# Fitting a minibinder to a Streptacidiphilus DUF4232 domain

This site on a DUF4232 domain-containing protein from Streptacidiphilus posed a mixed chemical problem. Its strands and loops presented backbone groups that needed hydrogen-bond partners, alongside tryptophan rings, aliphatic side chains and scattered charges. A binder had to cover the greasy parts without leaving the polar ones buried and unpaired.

Target sequence: MKPQMKKAAAAAAAATACATLLVGAGSGSAFAQGAHAPAGCSTADLKVALHPDDNQAGVGNFGEDLVFTNASRQTCTVYGYPGLGLLGSTHGALPIKVVWGSTYFVHDPGRHTVTLRPGQSAWADLAWNAPYGVKSVKPAYLEVTPPNQWTHVTLRFAPGAIDDSALHVTALAAGSAPRV

Starting minibinder, 69 residues: MVAEDPRLNPDVLAEAKRLAEEHRRRLIAQGVPESDITIEVQPEGGVQVFVRRPDMVRSASLNPKPPAA

Predicted starting complex, target first:
């Protein structure tokens, strides 16, 4: 005697439950995307800081390290130079010239992809001159926009007067600047 | 192929100019007066965009990658 009809009904119900569990639909698809090149870091993914460096001073040249740390839980990339702005003590806009390339202190590595795992940092050198016979500005804040982003963060930045309203900045490079 | 100065890639420069114009149009559509927008194309083919207002400065840096070689 072959009881086929009872087995078919029970198997249908169990097969539905097993098929759902076996596909693992939620988790498997998310992990497959991890094989692609990581997305660019958004401003919200990054903690931005200026790190003083006493070795970046000489003959009217001054500099600090601008450090970008991935504070998110996902790997992301940065590529190129940041956007910069200067504000006075009343948060009023100041003139600025942003010069890409080597600074007095640091050879510019040029634009390249830097991959940041959670907690990893990229950095750029930020440099300027004391006034000597041209127009100058006296900032109190620096606006920093990560490469290819539209939103900024604002940092305290009161270096004294800056010659020609010029800031020099290198491309972002791998590493943190845990200086002094 | 043209004379090879790596820093003068014409495709990167063309893309930088396209991104600059696209960005300008987006800002104007968002209500930013055109007179508040400054676009500075860089020799290496990047773009700096400034939005200047009496009480704020906004800057962005557009860094197109070269085509895959």

All structures and outcomes here were computed rather than measured, so real binding may differ. A script chose the swaps and applied them to the best design so far, called the reference.

## 1. Met56Ser and Ser61Thr

Modeling suggested that, with Met56Ser and Ser61Thr, the binder gained affinity for the target. Both positions lay in its third strand. Met56 had only grazed target Ala93, whereas Ser56 hydrogen-bonded to target Glu143, as did the neighboring backbone of binder Val57.

Thr61 kept serine's hydrogen bond to the backbone of target Tyr81 and its main-chain pairing with Asn148, while its packing moved from Pro82 to Trp100. Threonine retains a hydroxyl and adds a methyl, which plausibly suited a polar spot beside a ring, but neither swap was tested alone. Both were carried forward.

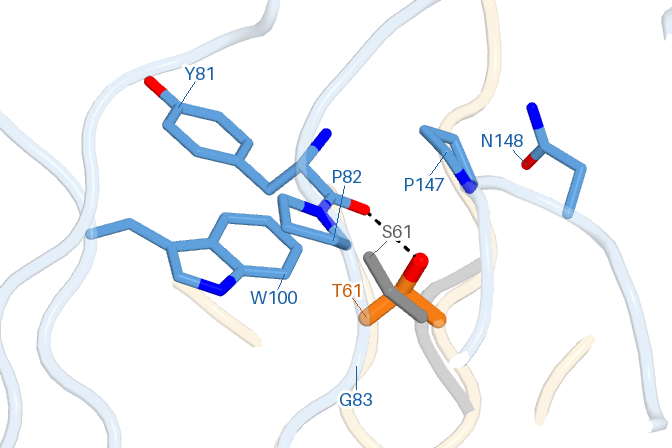
Ser61Thr, with the old side chain in gray, the new one in orange, and target residues including Tyr81, Trp100 and Asn148 in blue. Only one of the repeated predictions is pictured each time, with dashes for its possible hydrogen bonds; only those that persist from model to model count as bonds in the text.

## 2. Glu44Asp and Arg58Ile

Predicted binding after Glu44Asp and Arg58Ile was about the same. Binder loop residue Glu44 had bonded to target Arg111 through its backbone, and Asp44 formed a salt bridge instead. In the third strand, both arginine and isoleucine at 58 only skimmed target Glu143 and His152. The new salt bridge may have been offset by losses elsewhere, including the bond from binder Ser56 to Glu143. The reference stayed unchanged.

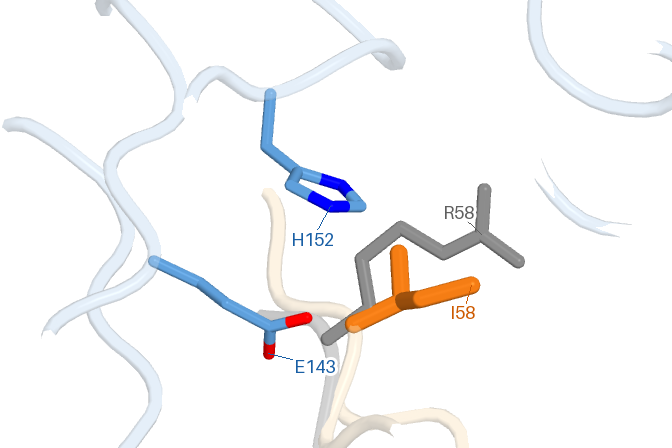
Arg58Ile beside target Glu143 and His152, with the old binder laid onto the new pose.

## 3. Ser56Trp and Thr61Leu

Here's what Ser56Trp and Thr61Leu did: they sharply lowered predicted affinity. The variant could not be placed reliably on the target, so its contacts were unknown. Both swaps put bulky groups in place of small hydroxyl side chains that had bonded to target Glu143 and Tyr81, respectively. Either could have spoiled the fit, and neither was kept.

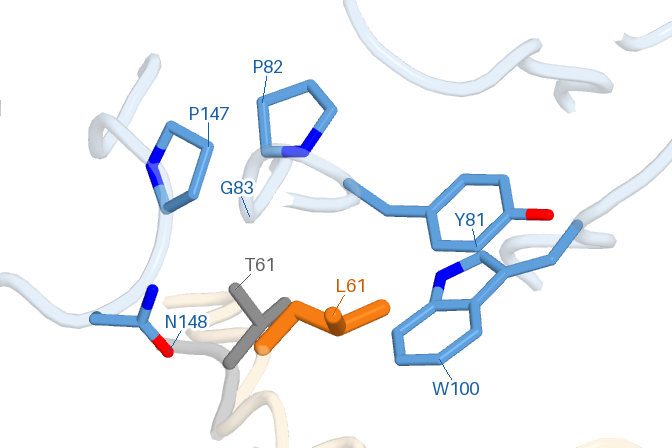
Thr61Leu laid onto the earlier design's pose, near target Tyr81, Pro82, Trp100 and Asn148.

## 4. His23Leu and Ser59Arg

The His23Leu and Ser59Arg variant was predicted to bind about as tightly as the reference. In the binder's first helix, Leu23 rested against target Trp150 as histidine had. In the third strand, Ser59 had lain against target Gly83 and Leu84 and bonded to the Leu84 backbone.

Arg59 gave up that bond and stretched across target Leu84, Gly85 and Ile96, while binder Phe50 lost contact with Ile96 and Val98. This looked like a roughly even trade, and the pair was not adopted.

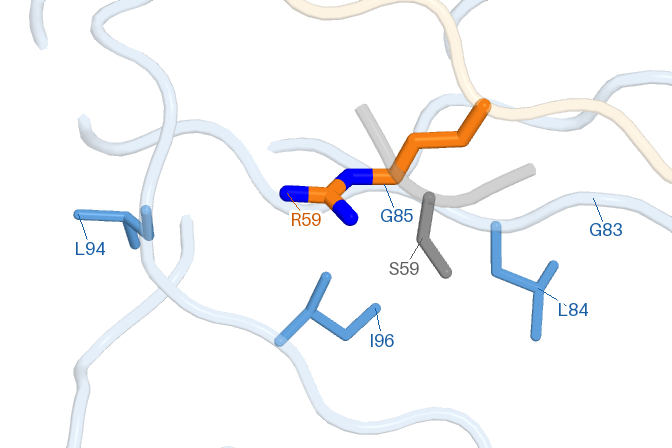
Ser59Arg with target Gly83, Leu84, Gly85, Leu94 and Ile96.

## 5. Asp55Lys

Modeling suggested that Asp55Lys cost the binder affinity, so it was dropped. This loop position sat at the rim, where aspartate had brushed target Leu87, His91, Ala93 and Glu143. Lysine made similarly faint contact with Leu87, Thr90 and His91. The contacts did not explain why reversing the charge hurt.

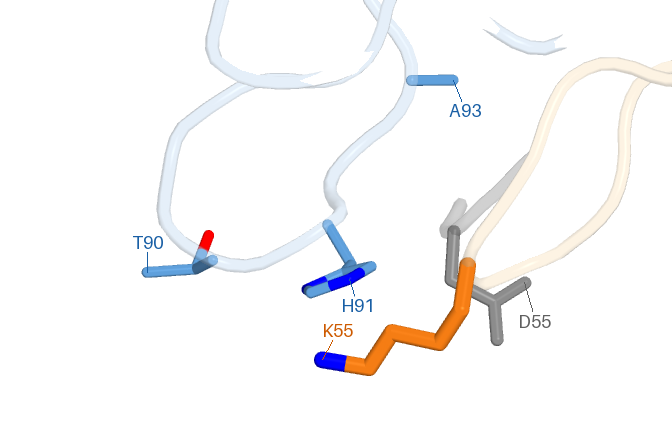
Asp55Lys near target Thr90, His91 and Ala93.

## 6. Gln42Trp and Asn63Leu

Binding after Gln42Trp and Asn63Leu was predicted to be far weaker, and no dependable pose emerged. Gln42, in the binder's first strand, had leaned on target Trp100. Binder loop residue Asn63 had nestled against target Tyr79, Gly80 and Arg111 while hydrogen-bonding to Asn148 and the Tyr81 backbone. Leucine is similar in size but cannot make those side-chain bonds. That was a plausible cause, although the bulky tryptophan could also have contributed. Both swaps were discarded.

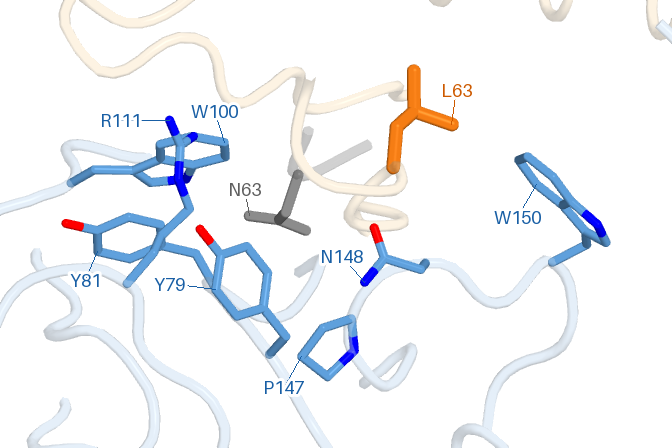
Asn63Leu laid onto the earlier design's pose, among target residues including Tyr79, Tyr81, Arg111 and Asn148.

## 7. Gln42Asp

On its own, Gln42Asp greatly lowered the computed affinity. Aspartate still touched target Trp100, though binder Asn63 no longer packed against target Asn148. A short, charged carboxylate may have been a poorer neighbor for the indole ring than a longer, neutral amide, since it is more costly to strip of water. Gln42 stayed.

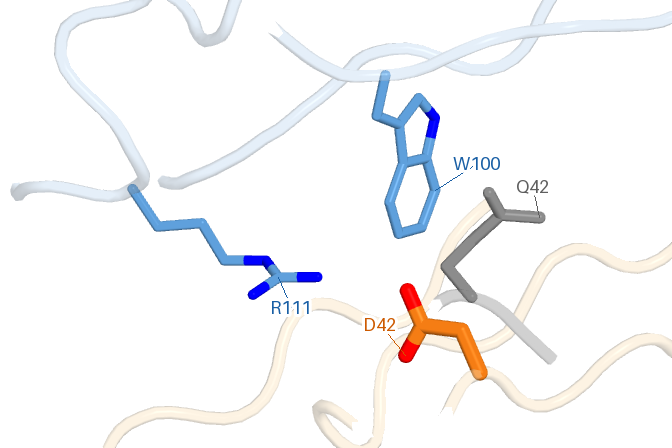
Gln42Asp beside target Trp100 and Arg111.

## 8. Pro64Tyr

The Pro64Tyr variant was expected to bind less tightly than the reference and was set aside. Proline had made glancing contact with target Tyr79 and Arg111, and tyrosine merely grazed Tyr79. The contacts offered little explanation, though proline's rigidity may have steadied the binder loop carrying Asn63 and Lys65.

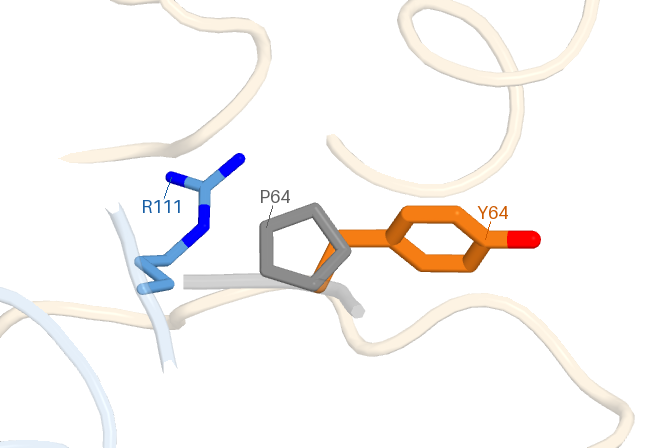
Pro64Tyr near target Arg111.

## 9. Ala60Tyr

Modeling suggested that, upon Ala60Tyr, the binder gained a great deal of affinity. This third-strand position packed against target Trp150 both before and after. Alanine offered only a methyl group, so the likely benefit was a broad aromatic surface against the indole. The gain came even though binder Asn63 lost its packing against target Asn148. Tyr60 joined Ser56 and Thr61 in the new reference.

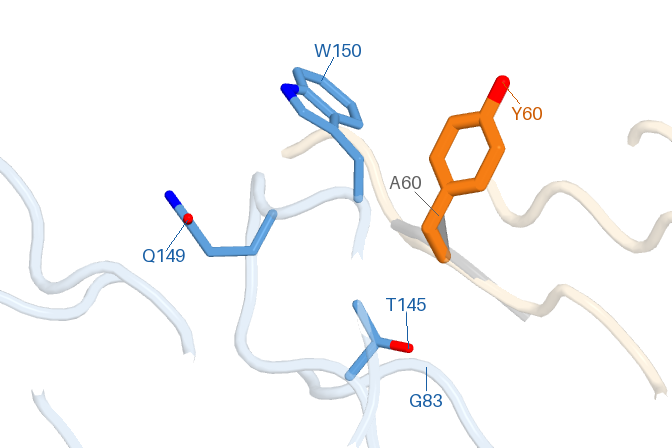
Ala60Tyr with target Gly83, Thr145, Gln149 and Trp150.

## 10. Thr61Ser and Lys65Ala

Predicted binding after Thr61Ser and Lys65Ala was much weaker. Ser61 preserved the bonds to target Tyr81 and Asn148 and still reached Trp100. Binder loop residue Lys65 had lain along target Tyr79 and hydrogen-bonded to Thr113, whereas alanine scarcely reached Tyr79. Binder Ser56 and Val57 also lost their bonds to target Glu143. Shortening the lysine caused the more obvious local loss, but threonine's missing methyl could have mattered too. Neither swap was retained.

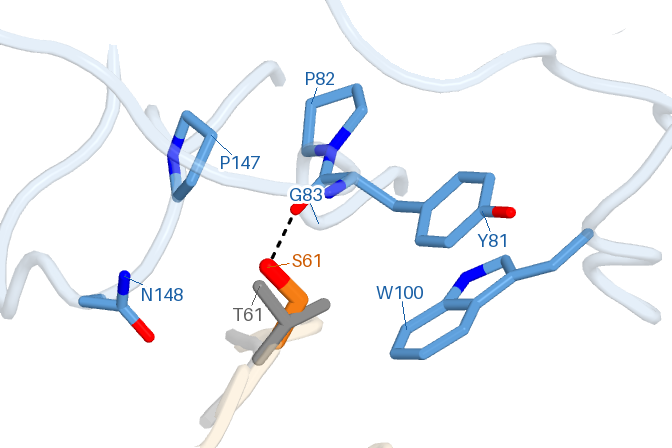
Thr61Ser among target residues including Tyr81, Pro82, Trp100 and Asn148.

## 11. Leu62Thr

Here's what Leu62Thr did to the modeled affinity: it lowered it steeply. Leu62, in the binder's third strand, had packed against target Trp150. The smaller, more polar threonine only skirted Trp100, Asn148 and Trp150, suggesting a loss of hydrophobic cover. Binder Arg58 gained a salt bridge to target Glu143, but Ser56 and Val57 lost their bonds to it. Leu62 remained.

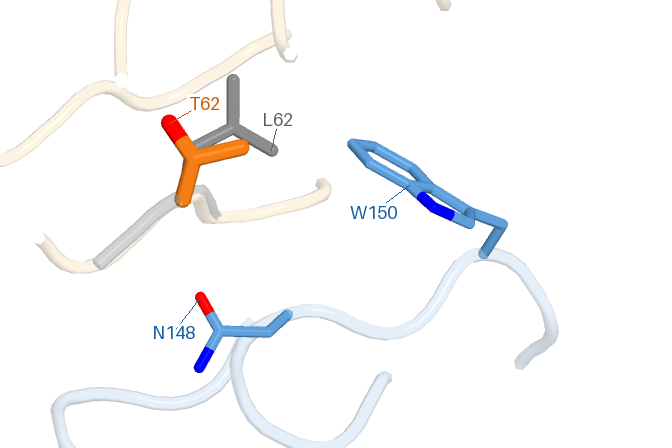
Leu62Thr beside target Asn148 and Trp150.

## 12. Val12Trp and Ser59Arg

The Val12Trp and Ser59Arg variant was predicted to bind far less tightly than the reference and was rejected. Position 12, in the binder's first helix, hardly touched target Arg111 with either side chain. Arg59 bonded to the backbone of target Ile96 in place of serine's bonds to Leu84 and Thr145. It also contacted target Val98, which binder Gln48 and Phe50 no longer covered.

Arginine had been tolerated in design 4, alongside Leu23 and before Tyr60 arrived. The loss here could therefore have reflected Trp12, the arginine's changed surroundings, or both.

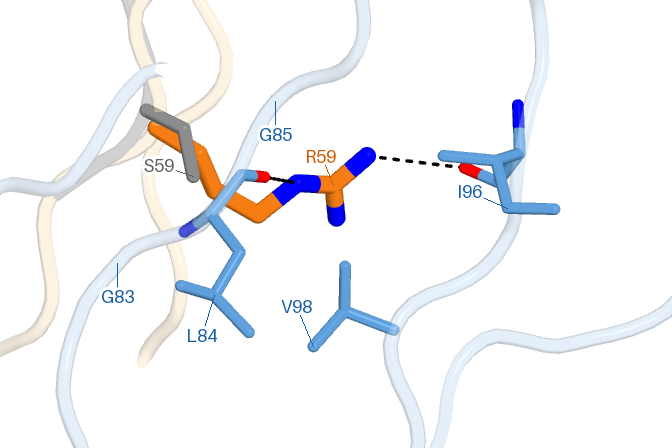
Ser59Arg with target Gly83, Leu84, Gly85, Ile96 and Val98.

## 13. Ser59Val

Modeling suggested that, with Ser59Val, the binder lost much of its affinity. Valine kept the packing against target Gly83 and Leu84 and the main-chain bond to Thr145, but had no hydroxyl for the Leu84 backbone. The binder's hydrogen bonds to target Glu143 also disappeared. Valine may have covered a polar group without the compensating reach that arginine had shown in design 4. Ser59 was kept.

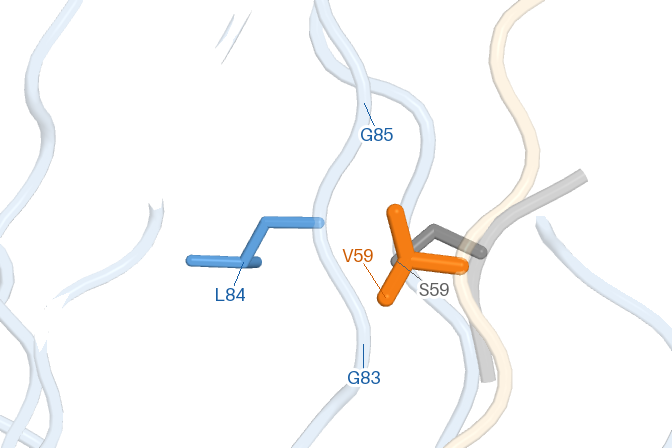
Ser59Val against target Gly83, Leu84 and Gly85.

## 14. Gly46Ser

Computed binding after Gly46Ser was far weaker. Glycine, in the binder's second strand, had been at the edge of contact with target Trp100 and Arg111, and serine packed against the former and bonded to the latter. Farther away, however, binder Phe50 left target Val98, Pro54 lost its backbone pairing with target Ala93, and Ser56 released target Glu143. Making room for a side chain may have shifted the binder or strained its backbone, outweighing the local gains. Gly46 stayed.

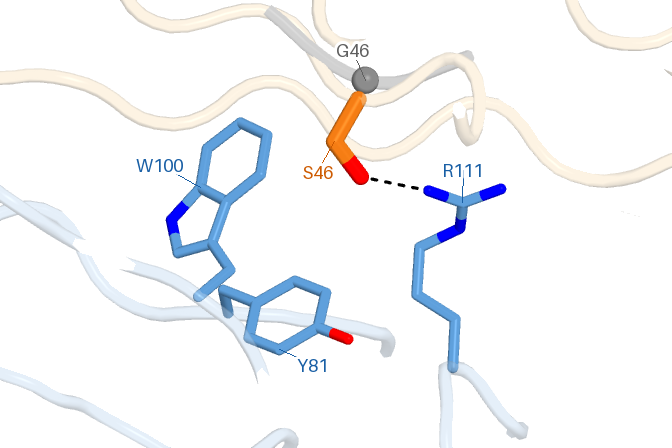
Gly46Ser with target Tyr81, Trp100 and Arg111.

## 15. Ser59Glu and Leu62Ile

Together, Ser59Glu and Leu62Ile lowered predicted affinity by a wide margin. Glu59 still bonded to the backbone of target Leu84, but its packing moved from Leu84 to Val98 and the bond to Thr145 was lost. Ile62 touched target Trp150 as leucine had. Binder Pro54 and Ser56 again lost their hydrogen bonds. A partly buried charge at 59 or altered branching at 62 could have been responsible, and both swaps were left behind.

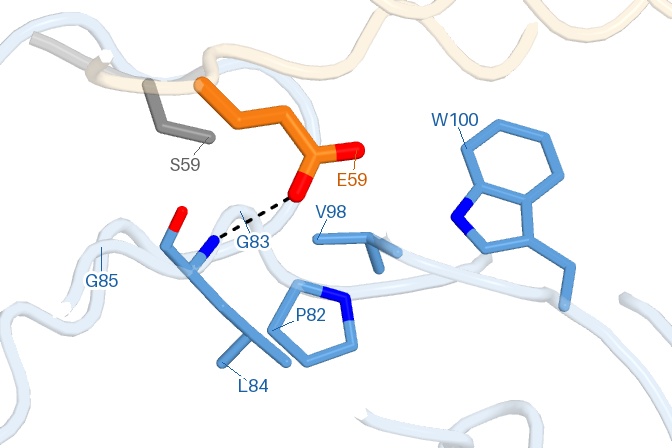
Ser59Glu among target residues including Gly83, Leu84 and Val98.

## 16. Thr61Asn

The Thr61Asn variant was expected to bind much less tightly than the reference and was not kept. Its placement was too uncertain to show new contacts. Threonine had bonded to the backbone of target Tyr81 while touching Trp100. Asparagine is also polar, but its longer amide probably could not reproduce that compact geometry.

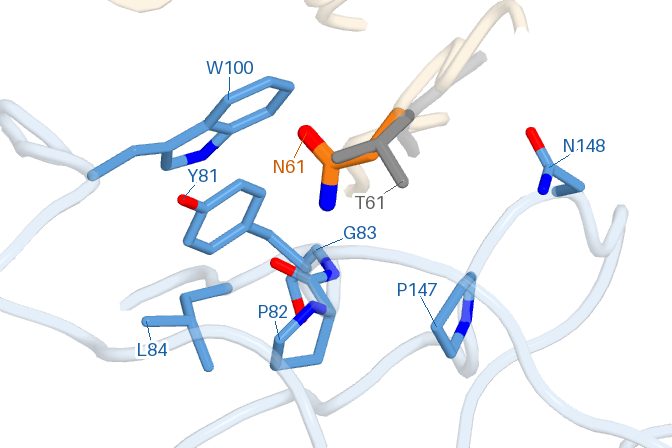
Thr61Asn laid onto the earlier design's pose, near target Tyr81, Pro82, Trp100 and Asn148.

## What this target wants from a binder

The best overall was design 9, which carried Met56Ser, Ala60Tyr and Ser61Thr and was predicted to bind far better than the starting binder.

Final sequence: MVAEDPRLNPDVLAEAKRLAEEHRRRLIAQGVPESDITIEVQPEGGVQVFVRRPDSVRSYTLNPKPPAA

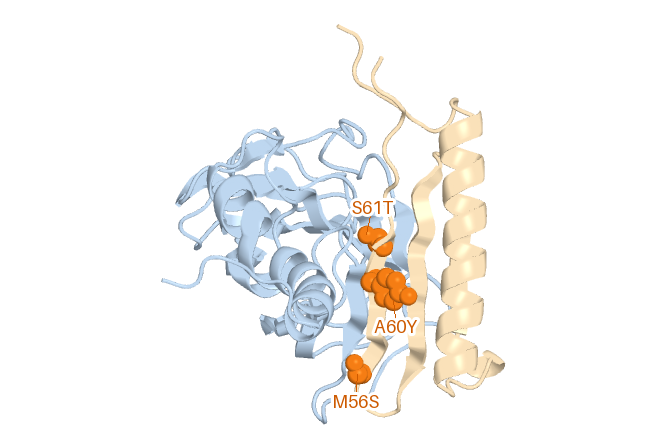
The final complex, with the target in pale blue, the binder in pale orange, and side chains that differ from the start as orange spheres.

The predictions favored an interface built on the binder's third strand, with alternating chemistry. Small hydroxyl side chains at 59 and 61 bonded to the target backbone at Leu84 and Tyr81, while a tyrosine ring at 60 and leucine at 62 covered target Trp150. At one end, binder Ser56 met target Glu143. At the other, an amide at 63 bonded to target Tyr81 and Asn148, and a long lysine at 65 reached Tyr79 and Thr113, although positions 56, 63 and 65 were only tested in paired swaps.

Around that strand, the predictions favored neutral Gln42 against target Trp100, glycine at 46, and Asp55 and Pro64 in the loops. Binder Gln48 and Phe50 covered target Val98 but were never varied. The modeling argued against valine at 59, side chains larger than threonine at 61, a small polar residue at 62 and aspartate at 42. It also gave little reason to pursue a new local contact at the expense of established ones elsewhere.